Side chain replacements in an antibody against an anti-sigma factor antagonist

The surface this antibody covers is mostly helical, with a nonpolar patch of leucines and alanine set among histidines, glutamines and charged side chains. It belongs to an anti-sigma factor antagonist from Streptosporangiaceae. All structures and binding outcomes here are computed predictions rather than measurements.

Target sequence: MRVIHRGHCSVLEVGGHLDFITAPTLTDHIDTLWEPSAGPRLVLELSQLTFYDSTALGVLAHTLQRVQATPTSRLLLAGVPDGLRHLLERTGLLAHFGLRDSTEQAVADLLSA

Starting antibody Fv: VH: QVQLVQSGAEVKKPGSSVKVSCKASGGSMLDYVYHWVRQAPGQGLEWMGEINLEVGFIDYNQRFKGRVTITADESTSTAYMELSSLRSEDTAVYYCARRNTKVTDSGIDIWGQGTLVTVSS VL: DIVMTQTPLSLSVTPGQPASISCRSSQSLLSKKGKNALHWYLQKPGQSPQLLIYEASNRFSGVPDRFSGSGSGTDFTLKISRVEAEDVGVYYCMQDLSAPITFGQGTKLEIK

Binder residues carry H: for the heavy chain or L: for the light chain, and target residues have no prefix. Numbering is sequential along each chain and follows no antibody scheme.

At the start, CDR-H2 lies over the nonpolar patch and reaches H96, while CDR-H3 meets R90 and T91. On the light chain, CDR-L1 sits by R85 and CDR-L3 by A95.

The first mutant combines L to I at position L:97 with A to G at position L:99. With these in place, the binder is predicted to fall far short of the starting design. Originally, L:L97 only grazes A95, whereas L:A99 makes a backbone hydrogen bond with it and rests against H96. The mutant has no reliable modelled pose. Glycine removes a methyl group and may loosen the loop, but either replacement could be responsible.

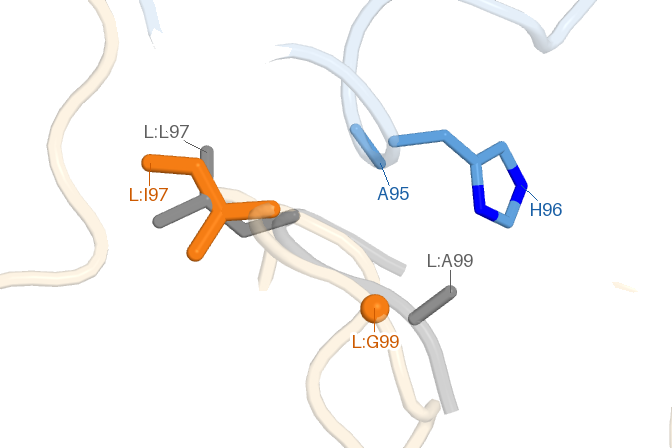
The replacements at L:97 (L to I) and L:99 (A to G) appear with A95 and H96, with old side chains gray, new ones orange and target residues blue. The close-ups each come from a single predicted structure, whose polar contacts are dashed; the text follows the consensus of the predictions, so the two can differ.

Next come E to G at position H:50 and V to Q at position H:103. Their predicted effect on binding is strongly negative. H:E50 hydrogen bonds to H96 and lies against it, while H:V103 hardly reaches R90. The mutant cannot be placed with confidence, but losing the carboxylate that partners the histidine is a plausible cost.

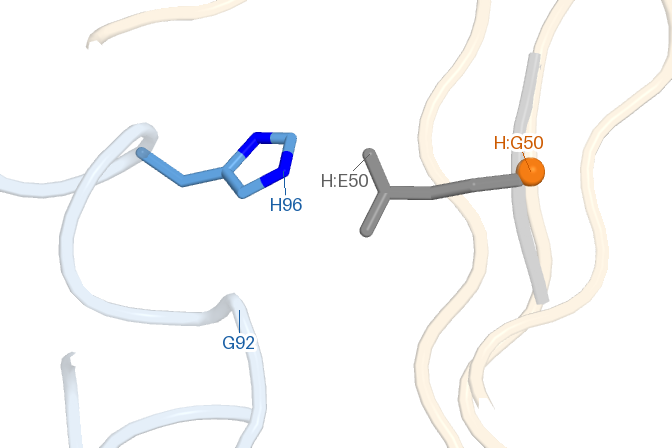
E to G at position H:50 is overlaid on the earlier pose, beside G92 and H96.

With R to S at position H:99, K to N at position L:32 and A to H at position L:99, affinity is expected to drop sharply. H:R99 donates a hydrogen bond to the backbone of R90, and L:K32 lies along R85 and forms a salt bridge with D101. Shorter, neutral side chains may not span those gaps, and histidine could crowd H96 where alanine fits. No dependable pose is available to separate these explanations.

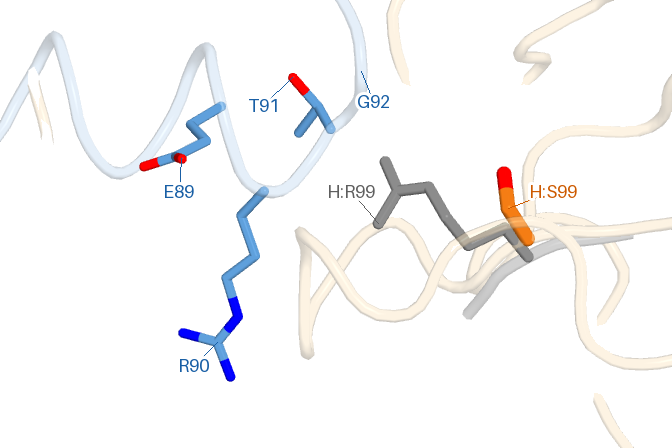
R to S at position H:99 is overlaid on the earlier pose, near E89, R90, T91 and G92.

For the mutant with only L to K at position L:97, predicted binding deteriorates. The leucine makes marginal contact with A95, and the new pose is uncertain, so contacts explain little. A charge may be unwelcome in this part of CDR-L3. The starting design remains the best so far.

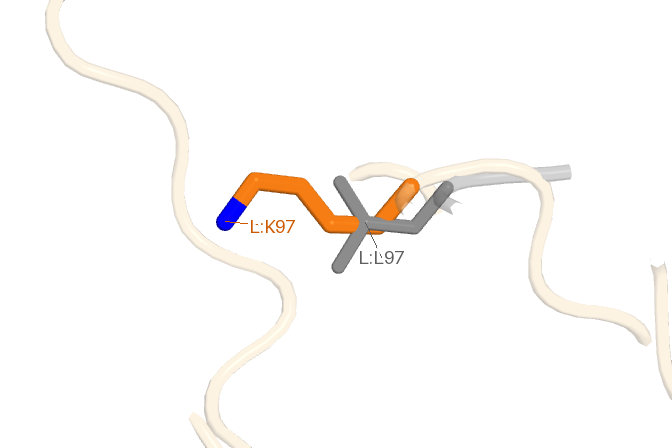
L to K at position L:97 is shown with no target residue close enough to draw.

Were the binder to take on T to D at position H:104, the computed result would be an improvement in binding. Threonine only brushes H86, whereas aspartate hydrogen bonds to it. A carboxylate is a good acceptor, and its charge probably suits the neighbouring R90 too. This replacement is carried forward.

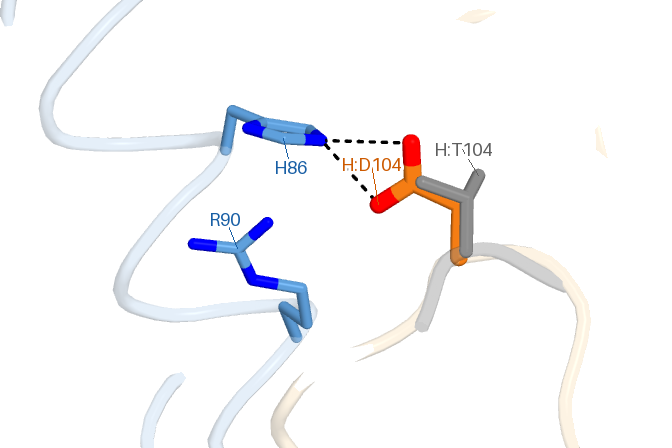
T to D at position H:104 is shown with H86 and R90.

The next mutant pairs K to D at position L:33 with L to Y at position L:97, and the result is a predicted gain over the best design so far. The contacts do not explain it. Lysine skims H86 and E89, aspartate sits near the like charge of E89, and tyrosine touches A95 as lightly as leucine does. L:E55 also comes close to E89, and H:R99 loses its bond to the R90 backbone. Both replacements are kept, though neither can be credited alone.

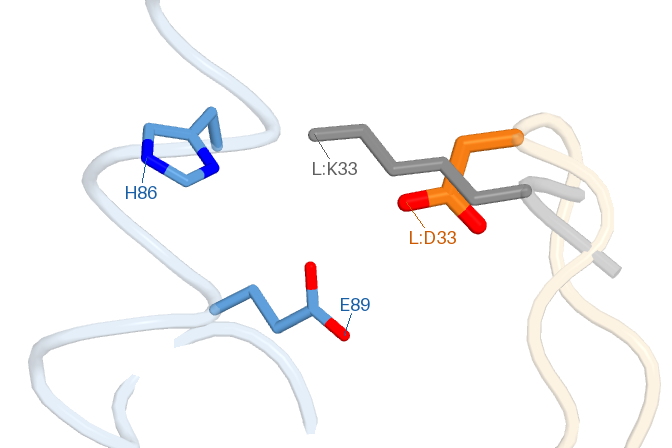
K to D at position L:33 is shown with H86 and E89.

With F to V at position H:57 and V to Q at position H:103 in place, the modelled binder greatly underperforms the best design so far. The ring of H:F57 nestles among A61, L64, Q65, L93 and H96, a surface that valine is probably too small to cover. No trustworthy pose emerges. H:V103 has little contact with R90, but glutamine there is never tried alone and may share the blame.

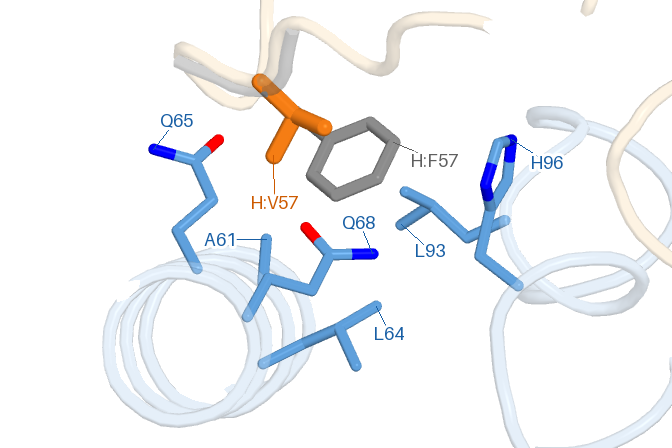
F to V at position H:57 is overlaid on the earlier pose, among A61, L64, Q65, Q68, L93 and H96.

The computed effect of G to A at position H:56 together with I to T at position H:58 is positive. Local contacts stay the same: H:56 grazes Q65, and the backbone of H:58 hydrogen bonds to it. Elsewhere, H:V55 gains packing against A61 and H:R99 recovers its bond to the R90 backbone, while the backbone of H:T101 loses a bond to R90. The pair may subtly reseat the loops, and both replacements are retained.

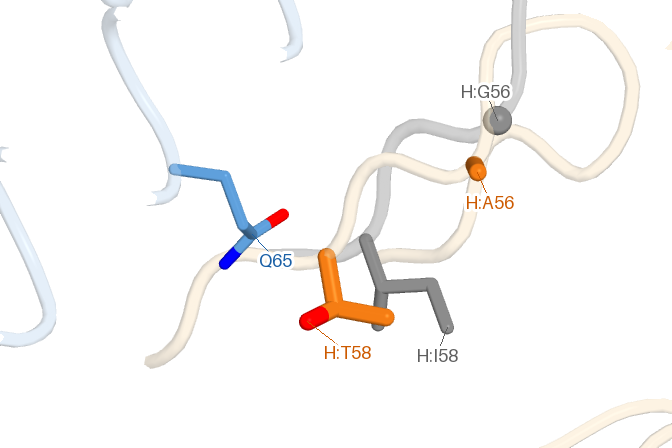
G to A at position H:56 and I to T at position H:58 are shown with Q65.

Given S to N at position L:98, predicted affinity stays about where it is. Both small polar side chains make only glancing contact with A95, so there seems little to gain or lose. Serine stays.

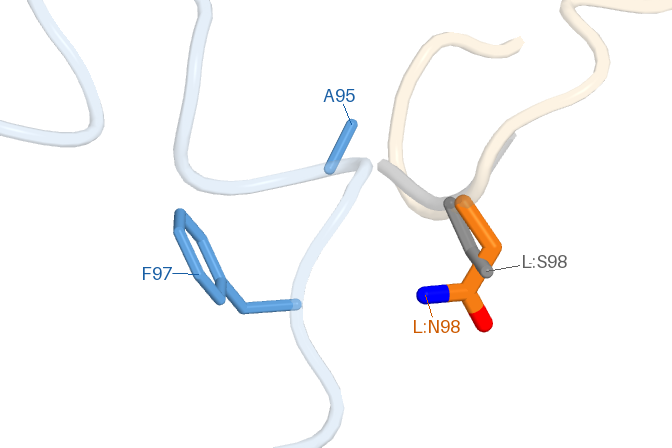
S to N at position L:98 is shown with the target's A95 and F97.

For the mutant with D to M at position L:96, modelled binding persists largely unchanged. Neither residue does more than brush A95. L:E55 is no longer close to E89, but easing that possible repulsion brings no evident benefit, and methionine is not adopted.

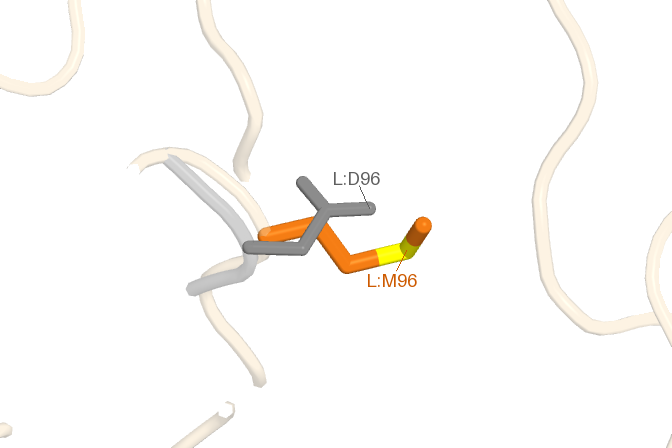
D to M at position L:96 is shown with no target residue in drawing range.

Were the binder to take on T to I at position H:58, S to Y at position L:31 and D to K at position L:33, the predicted result would be weaker binding. Where serine scarcely meets R85 and E89, L:Y31 bonds to R85 through its backbone and presses against E89 and L94. However, H:58 loses its backbone bond to Q65, L:K33 finds no steady partner, and the salt bridge from L:K32 to D101 disappears. These losses may outweigh the new contacts, and the mutant is set aside.

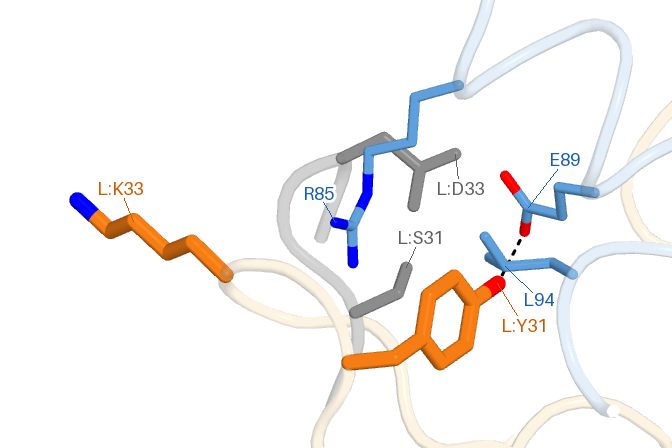
S to Y at position L:31 and D to K at position L:33 are shown with R85, E89 and L94.

Another mutant carries N to T at position H:100, G to A at position H:107 and Y to F at position L:97, and its computed binding is a gain over the best design so far. Before and after, H:100 just reaches R90, L:97 just reaches A95, and H:107 has no stable target contact. L:E55 again leaves the vicinity of E89, but that also happens without benefit in the L:96 mutant. The contacts leave the gain unexplained, although loop shape could contribute. All three replacements are carried forward.

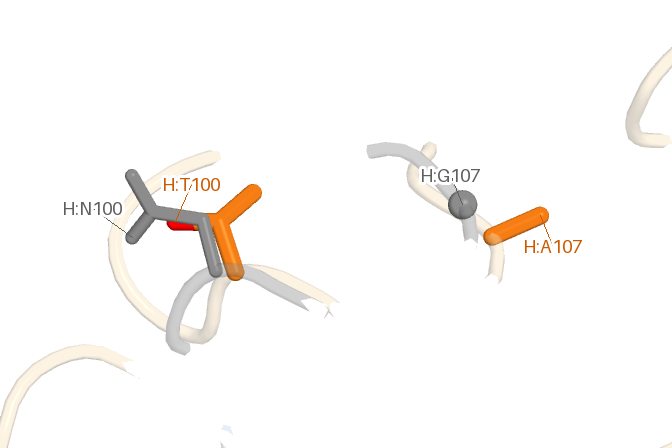
N to T at position H:100 and G to A at position H:107 are shown with no target residue near enough to include.

With L to T at position H:53 and S to Q at position L:98 in place, the binder is predicted to roughly match the best design so far. Neither residue at H:53 steadily engages the target, and glutamine at L:98 skims A95 much as serine does. The pair is not kept.

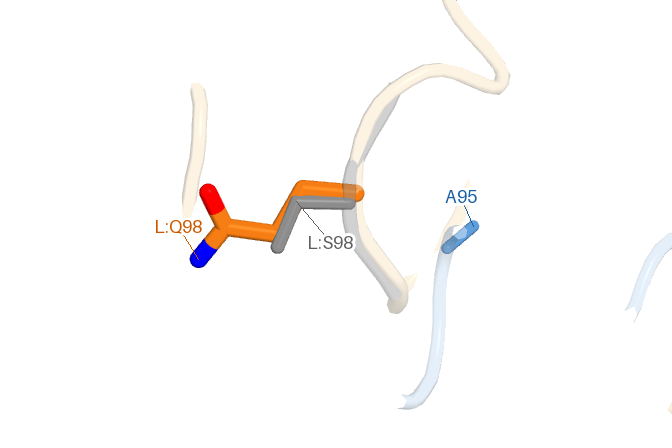
S to Q at position L:98 is shown with A95.

The expected effect of T to H at position H:58 on binding is about neutral. In the best design so far, threonine hydrogen bonds to Q65 through both backbone and side chain. Histidine keeps the backbone bond and trades the other for packing, while H:F57 also settles against Q65. The exchange seems even, and threonine stays.

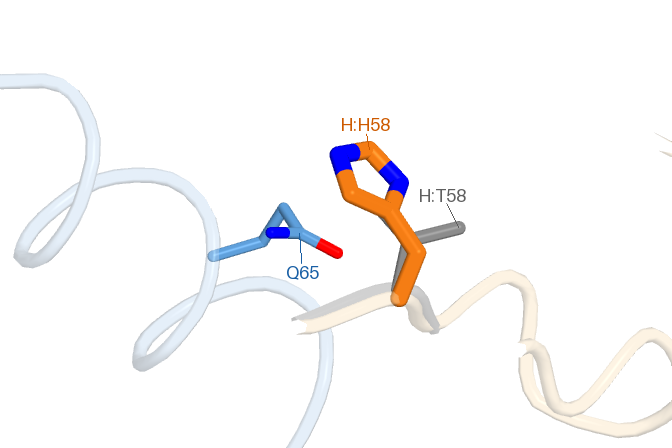
T to H at position H:58 is shown with Q65.

The best design overall carries H:A56, H:T58, H:T100, H:D104, H:A107, L:D33 and L:F97. It is predicted to bind far better than the start, with a confidently modelled interface.

Final sequence: VH: QVQLVQSGAEVKKPGSSVKVSCKASGGSMLDYVYHWVRQAPGQGLEWMGEINLEVAFTDYNQRFKGRVTITADESTSTAYMELSSLRSEDTAVYYCARRTTKVDDSAIDIWGQGTLVTVSS VL: DIVMTQTPLSLSVTPGQPASISCRSSQSLLSKDGKNALHWYLQKPGQSPQLLIYEASNRFSGVPDRFSGSGSGTDFTLKISRVEAEDVGVYYCMQDFSAPITFGQGTKLEIK

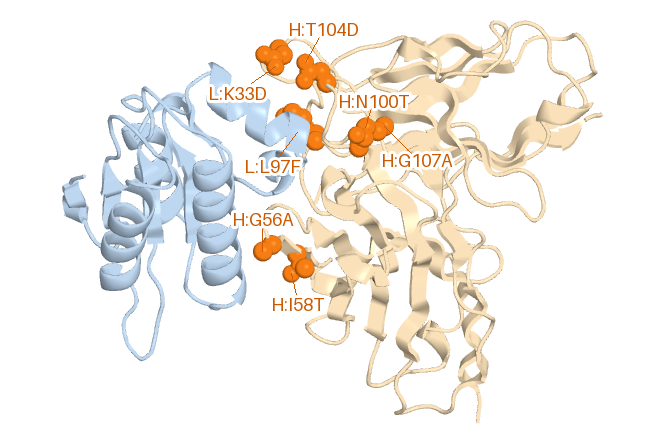
The final complex is shown with the target pale blue, the binder pale orange and side chains that differ from the start as orange spheres.

The predictions favor a binder that covers the target's nonpolar patch with hydrophobic side chains, here H:V55 and the aromatic H:F57, and surrounds them with polar partners. Acidic H:E50 and H:D59 hydrogen bond to H96, H:N52 and H:R99 engage the backbone from E89 to T91, and threonine or histidine at H:58 serves Q65. The clearest single gain is aspartate at H:104, which in the final model bonds to H86 and forms a salt bridge with R90.

On the light chain, the favored design keeps a small alanine at L:99 against H96 and a lysine at L:32 for D101. L:D33 ends up in a salt bridge with R85, despite lying near E89. That aspartate, an aromatic ring at L:97 and the replacements at H:56, H:58, H:100 and H:107 are supported as gains only in combination. The predictions argue against lysine at L:97, and against combinations that shrink H:E50, H:F57, H:R99 or L:K32 or that replace L:A99.